The target, small ribosomal subunit protein bS20 from Bacteria candidate phyla: MARTKSAKKRARQNEERRERNRSVKSRTKNAIRKIRELINAKKVEEAKKLLPEVISLIDKASSKGVWHKNKSAREKSRLMRSLQG

The starting design, an 87-residue minibinder: MKNKKKKSFEEVEKELKELEKELGSPKDVMLIYLKTLFERIKKGRVFAPPSYYRETFEILAPFIYSSYPKNKAEKIVSVYEDILVLL

This is the structural model for those sequences.
């Protein structure tokens, strides 16, 4: 039946979707750790170069349910304050 | 008091360039943030509804007014609001 081939395609698409979501969660945690390490090491200019990617990942993680929206906004504000000095 | 009409992407891009000159640094943290958000909107890579980004603005507004002289803070907020309307 055509449904058997469709079911296999759907299962593969679901697994790929799960992997992308786990990747977003992991990438977001790693990116936040890296930018915080740079800030703590007083490498502000290097940290600022990462800021666009970190903001994007935080927003994506929030949309995926990894972060509550209030936590995401507070984290972005905290990063911005830390980078300002 | 003023009506905040939706501006074109070209108008907002010009506002960001003028803001960069006003702030005197391409490395200003709010400039980096606003450019990042604007570029994602231009590319159709917005991940969350407008209310999410509005909430971020509300939390950042005290930081903006405490971190910049009032005239610069007002310009940052004005550009930020113009960007949010594009969502």
């Amino acid at each position: 039946m055509a449904r058997t081939k469709s079911a296999k395609k759907r299962a593969r698409q679901n697994e790929e979707r799960r992997e992308r979501n786990r990747s977003v969660k992991s990438r977001t945690k790693n990116a936040i750790r890296k930018i915080r390490e740079l800030i703590n090491a007083k490498k502000v200019e290097e940290a600022k170069k990462l800021l666009p990617e970190v903001i994007s990942l935080i927003d994506k993680a929030s949309s995926k349910g990894v972060w509550h929206k209030n936590k995401s906004a507070r984290e972005k504000s905290r990063l911005m304050r830390s980078l300002q000095g | 008091m003023k009506n905040k009409k939706k501006k074109s992407f070209e108008e907002v891009e010009k506002e960001l360039k003028e803001l960069e000159k006003e702030l005197g640094s391409p490395k200003d943290v709010m400039l980096i943030y606003l450019k990042t958000l604007f570029e994602r909107i231009k590319k159709g890579r917005v991940f969350a509804p407008p209310s999410y980004y509005r909430e971020t603005f509300e939390i950042l507004a005290p930081f903006i007014y405490s971190s910049y002289p009032k005239n610069k803070a007002e310009k940052i907020v004005s550009v930020y609001e113009d960007i949010l309307v594009l969502l």

The site lay along the target's helices. Binder helix 2 covered a largely nonpolar patch including target Leu51, Pro52, Ile55 and Met80. Binder helix 3 ran from a charged cluster at target Asp59, Lys69 and Lys76 toward Gln84. All structures and effects came from computational prediction, with nothing measured in a lab.

## Variant 1: Lys27 to Asp

Mutating binder Lys27 to Asp left predicted binding about the same, so the starting design remained the baseline. This loop residue traded a salt bridge with target Glu45 for a close approach of like charges, but kept its backbone hydrogen bond to target Lys48. The salt bridge therefore seemed dispensable.

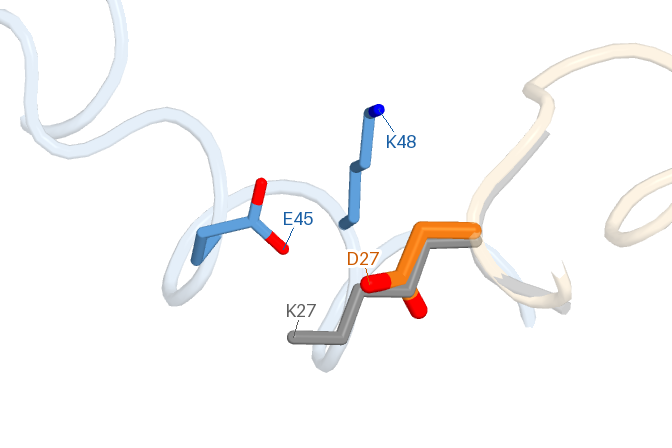
Lys27 to Asp beside target Glu45 and Lys48, with the old side chain gray, the new one orange and target residues blue. Dashes in these pictures mark polar contacts in a single prediction; some don't hold up in repeat predictions, and the text doesn't count them.

## Variant 2: Tyr33 to Phe, Glu55 to Asp

Binder Tyr33 to Phe with Glu55 to Asp gave a predicted gain and became the baseline. Phe33 still rested on target Ile55 and Met80, nonpolar partners that may prefer a ring without a hydroxyl. The shorter Asp55 kept the salt bridge to target Lys69 but no longer packed against it. Neither mutation could be credited alone.

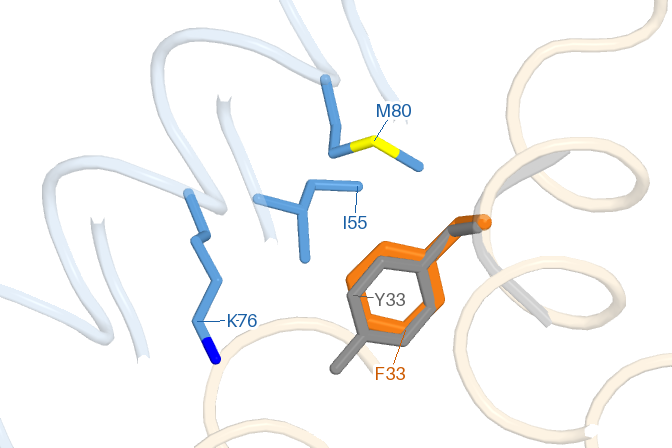
Tyr33 to Phe near target Ile55, Lys76 and Met80.

## Variant 3: Tyr52 to Lys

Binder Tyr52 to Lys was predicted to diminish binding sharply. From helix 3, the tyrosine had hydrogen-bonded to target Asp59 and Lys76 while lying against Asp59, Ser62, Lys69 and Ser72. The variant could not be placed reliably, perhaps because a flexible cation between target lysines was a poor substitute for the ring.

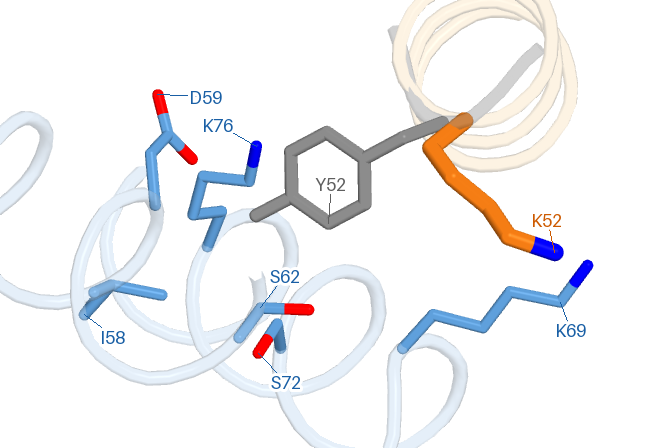
Tyr52 to Lys, overlaid on the baseline pose, among target Asp59, Lys69 and Lys76.

## Variant 4: Lys27 to Tyr

Changing binder Lys27 to Tyr caused a large predicted loss and left no dependable pose. In this baseline, Lys27 made only a backbone hydrogen bond to target Lys48, so the contacts did not explain the result.

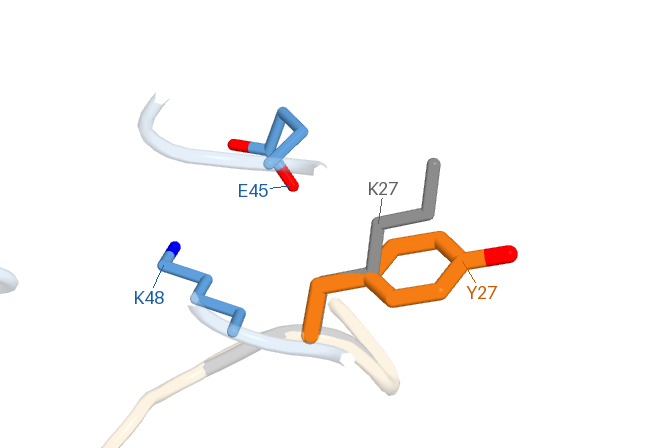
Lys27 to Tyr, overlaid on the baseline pose, near target Glu45 and Lys48.

## Variant 5: Met30 to Trp, Tyr52 to Trp

Together, binder Met30 to Trp and Tyr52 to Trp were predicted to diminish binding greatly. Met30 had touched target Met80, and Tyr52 had linked target Asp59 and Lys76. No reliable complex emerged; either bulky indole may have crowded its site.

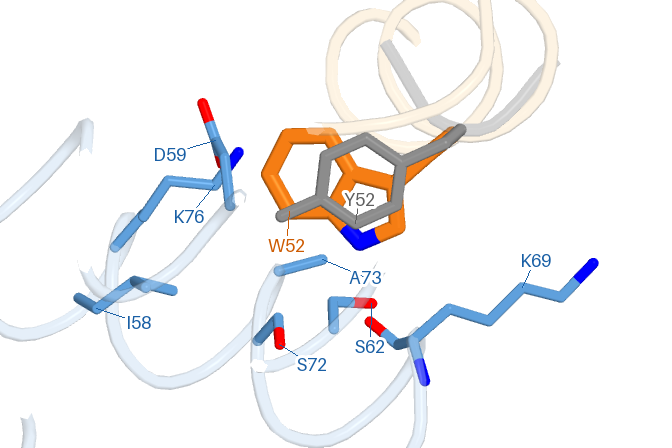
Tyr52 to Trp, overlaid on the baseline pose, among target Asp59, Ser72 and Lys76.

## Variant 6: Ile59 to Val

Binder Ile59 to Val was predicted to boost binding and was carried forward. Both side chains sat against target Ala73 from helix 3. Being one carbon smaller, valine may have fitted more comfortably, though the unchanged contact did not establish why.

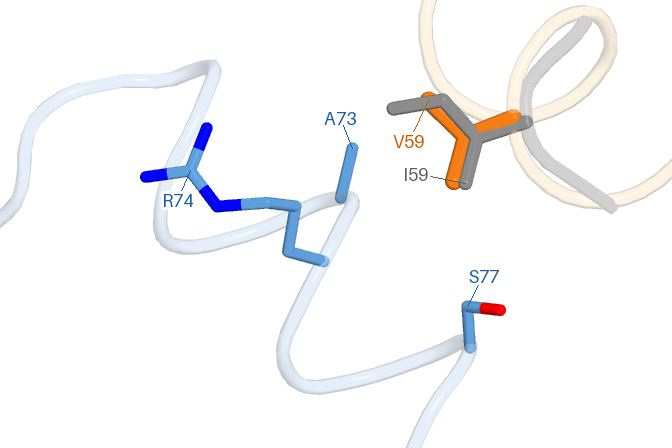
Ile59 to Val facing target Ala73, Arg74 and Ser77.

## Variant 7: Phe63 to Ile

Mutating binder Phe63 to Ile brought a large predicted loss. The helix 3 ring had spanned target Met80, Arg81 and Gln84, whereas isoleucine reached only Ser77. The pose shifted, and binder Ile32 lost target Leu51, suggesting that the broad ring helped seat the whole binder.

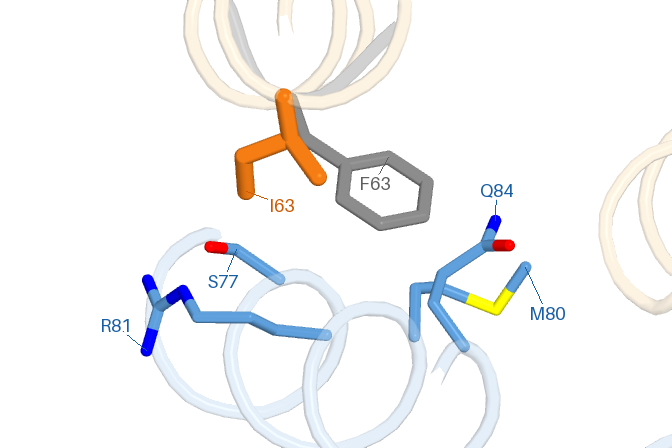
Phe63 to Ile near target Ser77, Met80, Arg81 and Gln84.

## Variant 8: Phe33 to Arg, Leu60 to Asp

Binder Phe33 to Arg plus Leu60 to Asp was predicted to diminish binding severely, leaving the pose uncertain. Both original residues had touched target Met80, with Phe33 also on target Ile55 and Leu60 on target Ser77. Burying charges in this mostly nonpolar region was probably costly.

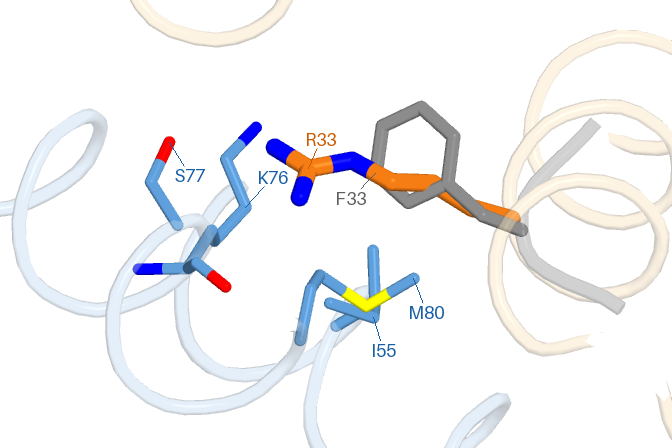
Phe33 to Arg beside target Ile55, Lys76 and Met80.

## Variant 9: Phe33 to Trp, Phe47 to Tyr

Pairing binder Phe33 to Trp with Phe47 to Tyr produced a large predicted loss. Both kept their partners, while Trp33 added target Lys76 and the loop's Tyr47 added target Asp59. However, binder Lys27 and Asp55 lost their salt bridges to target Glu45 and Lys69, so the larger rings may have disturbed the wider fit.

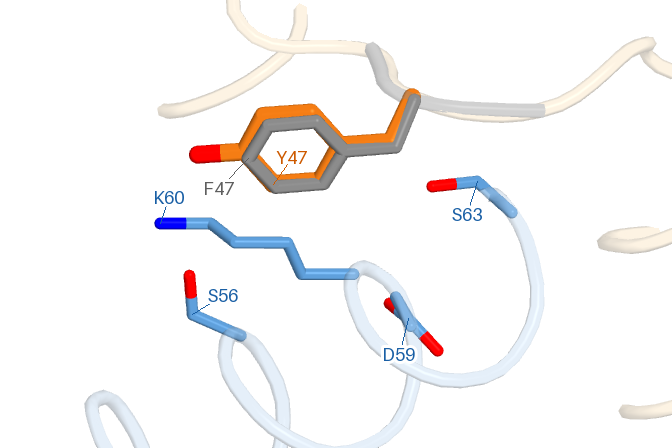
Phe47 to Tyr near target Asp59 and Lys60.

## Variant 10: Lys27 to Tyr, Ile32 to Tyr

With binder Lys27 to Tyr and Ile32 to Tyr, the predicted loss was large and no trustworthy pose remained. Lys27 had engaged target Glu45 and Lys48, and Ile32 had nestled against target Lys48, Leu51 and Pro52. Tyr27 alone had already been damaging, so the effect of Tyr32 was unresolved.

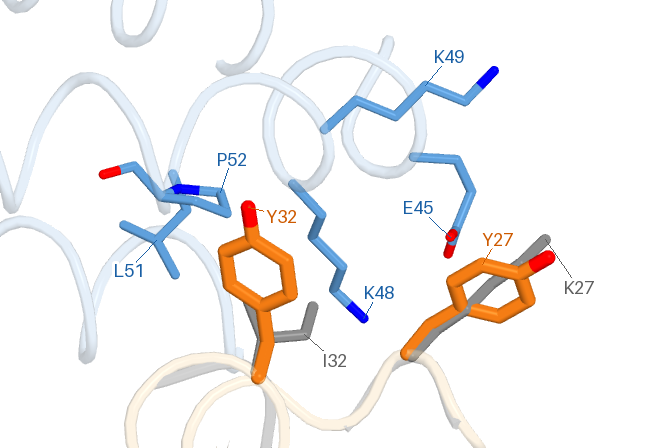
Lys27 to Tyr and Ile32 to Tyr, overlaid on the baseline pose, near target Glu45, Lys48 and Pro52.

## Variant 11: Lys27 to Arg, Arg40 to Lys

Binder Lys27 to Arg with Arg40 to Lys was predicted to be roughly neutral and was not kept. Arg27 preserved the bonds to target Glu45 and Lys48. Lys40 replaced a hydrogen bond to target Ser56 with a salt bridge to Asp59, while binder Phe47 lost target Lys60. Conserving both charges probably limited the effect.

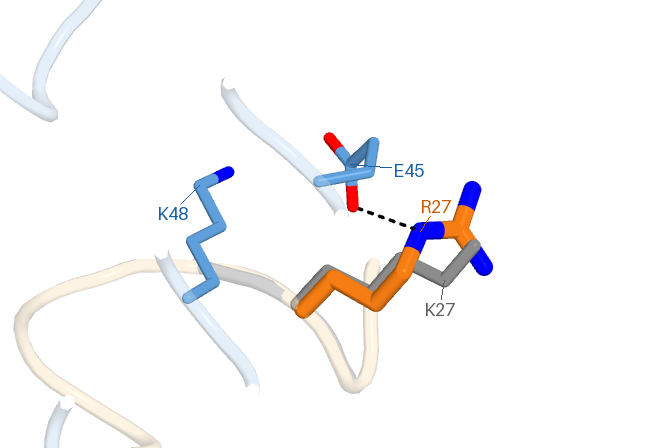
Lys27 to Arg beside target Glu45 and Lys48.

## Variant 12: Ala48 to Asn

Changing binder Ala48 to Asn yielded a predicted gain and set a new baseline. The loop alanine had no consistent partner. Asparagine hydrogen-bonded to the backbone of target Asp59 and Ser63 and leaned on Ser63, so its amide plausibly supplied a new anchor.

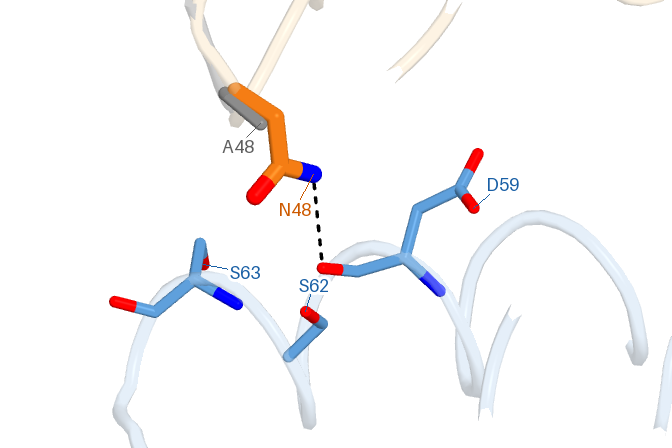
Ala48 to Asn near target Asp59, Ser62 and Ser63.

## Variant 13: Ser25 to Asn

Binder Ser25 to Asn made little predicted difference, and the baseline stood. Neither residue steadily touched the target from this loop position, which likely explained the indifference.

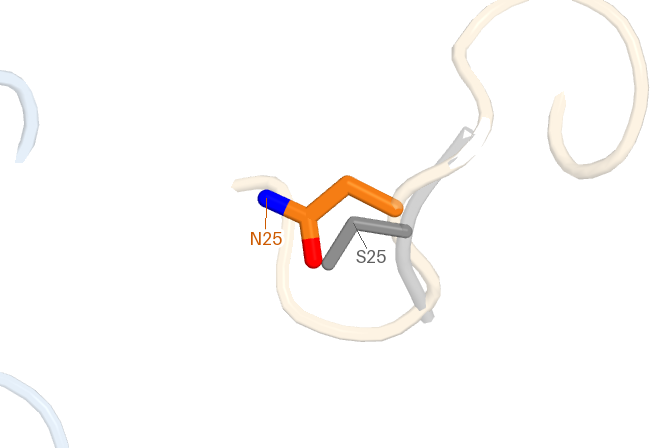
Ser25 to Asn, with no target residue close enough to draw.

## Variant 14: Thr56 to Asp

Mutating binder Thr56 to Asp left predicted binding level and was not adopted. A salt bridge replaced threonine's hydrogen bond and packing with target Lys76, but the new carboxylate sat near target Asp59. Binder Tyr52 also lost its hold on target Asp59 and Ser62. These changes may have cancelled out.

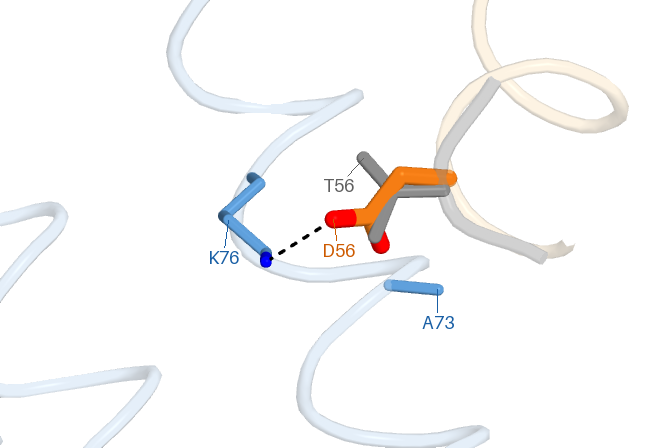
Thr56 to Asp facing target Ala73 and Lys76.

## Variant 15: Phe63 to Lys, Tyr68 to Met

Binder Phe63 to Lys with Tyr68 to Met was predicted to diminish binding. Lys63 exchanged the ring's broad contact for target Ser77 and brought positive charge near target Arg81. Met68 only grazed target Gln84, to which Tyr68 had hydrogen-bonded. Either change could have contributed.

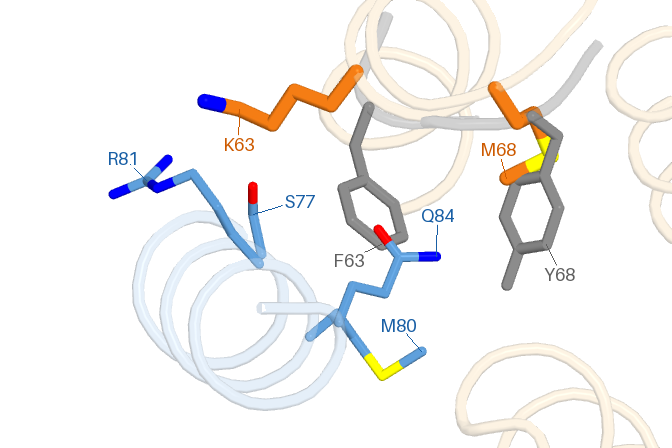
Phe63 to Lys and Tyr68 to Met near target Ser77, Arg81 and Gln84.

## Variant 16: Ile32 to Ser, Tyr68 to Leu

Combining binder Ile32 to Ser and Tyr68 to Leu led to a large predicted loss. The small, polar serine gave up target Lys48, Leu51 and Pro52, and leucine lacked the hydroxyl for bonding to target Gln84. Binder Phe63 also lost target Met80, suggesting a loosening at both ends of the interface.

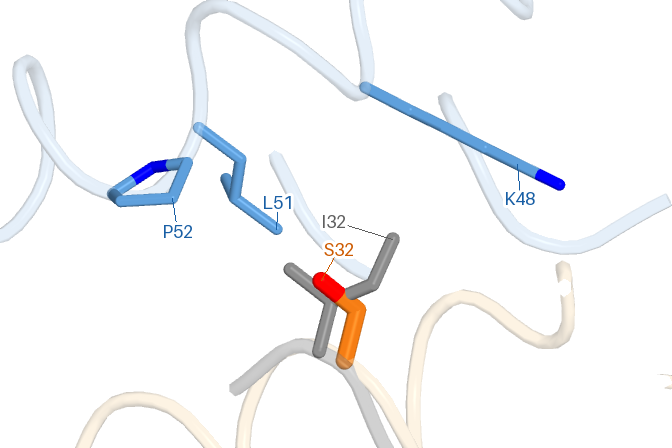
Ile32 to Ser beside target Lys48, Leu51 and Pro52.

## Variant 17: Arg40 to Met, Ser67 to Gly

Binder Arg40 to Met and Ser67 to Gly together gave a predicted loss. Uncharged Met40 forfeited the salt bridge to target Asp59 and scarcely reached it. Gly67 swapped packing against target Gln84 for a backbone hydrogen bond. The missing charge or glycine's flexibility in helix 3 may have been responsible.

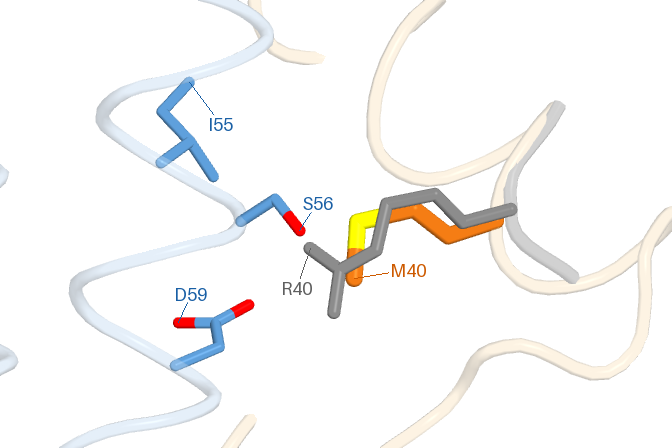
Arg40 to Met near target Ile55, Ser56 and Asp59.

## Variant 18: Phe33 to Arg, Phe47 to Ile

For binder Phe33 to Arg with Phe47 to Ile, the predicted loss was large, and no reliable placement was found. The rings had covered target Ile55 and Met80, and target Asp59 and Lys60, respectively. Arg33 again seemed ill suited to nonpolar partners, though it was never tested alone.

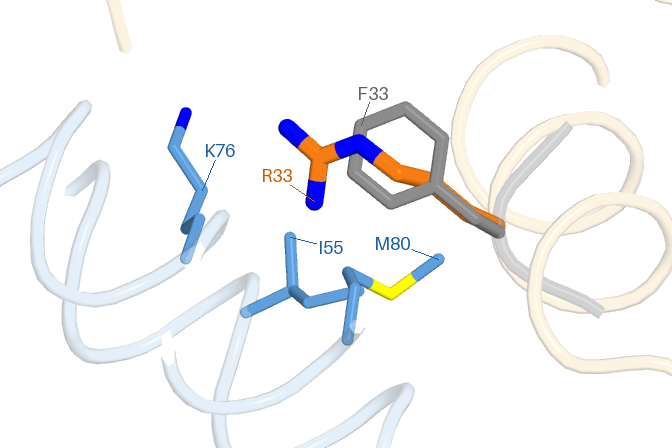
Phe33 to Arg, overlaid on the baseline pose, near target Ile55, Lys76 and Met80.

## Variant 19: Leu60 to Phe, Val85 to Leu

Binder Leu60 to Phe with Val85 to Leu left predicted binding essentially unchanged and was not retained. Phe60 kept target Ser77 and Met80 and added Lys76, suggesting room for a larger hydrophobe. Position 85, in binder helix 4, made no lasting target contact either way.

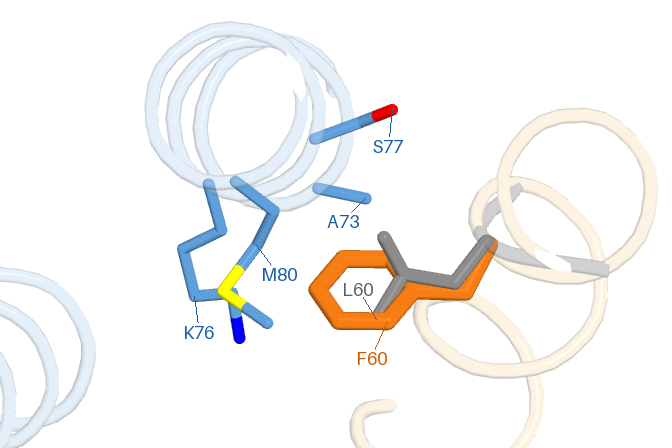
Leu60 to Phe facing target Lys76, Ser77 and Met80.

## The resulting design

The best design carried Tyr33 to Phe, Ala48 to Asn, Glu55 to Asp and Ile59 to Val, for a large predicted gain over the start and a confidently modelled interface.

Its sequence: MKNKKKKSFEEVEKELKELEKELGSPKDVMLIFLKTLFERIKKGRVFNPPSYYRDTFEVLAPFIYSSYPKNKAEKIVSVYEDILVLL

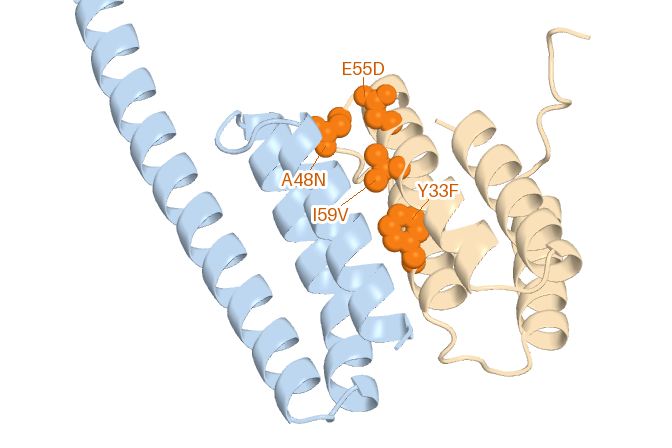
The whole final complex, with the target pale blue, the binder pale orange and side chains that differ from the start as orange spheres.

Against the target's nonpolar patch, the predictions favored hydrophobic binder residues: Ile32 on target Leu51 and Pro52, and Phe33, Phe63 and either Leu or Phe at position 60 around target Met80. Opposite target Ala73, binder Val59 was preferred to isoleucine.

In the polar region, they favored binder Tyr52 between target Asp59 and Lys76, binder Asn48 against the target backbone, and a positive residue at binder position 40 near target Asp59. The best design also paired binder Asp55 with target Lys69 and binder Tyr68 with target Gln84, though neither was tested alone.

The predictions argued against Tyr27, Lys52 and Ile63 in the binder. Paired mutations also cautioned against charges facing target Met80 and against tryptophan at binder positions 30, 33 or 52. Extra contacts from a larger side chain were not enough to ensure a predicted gain.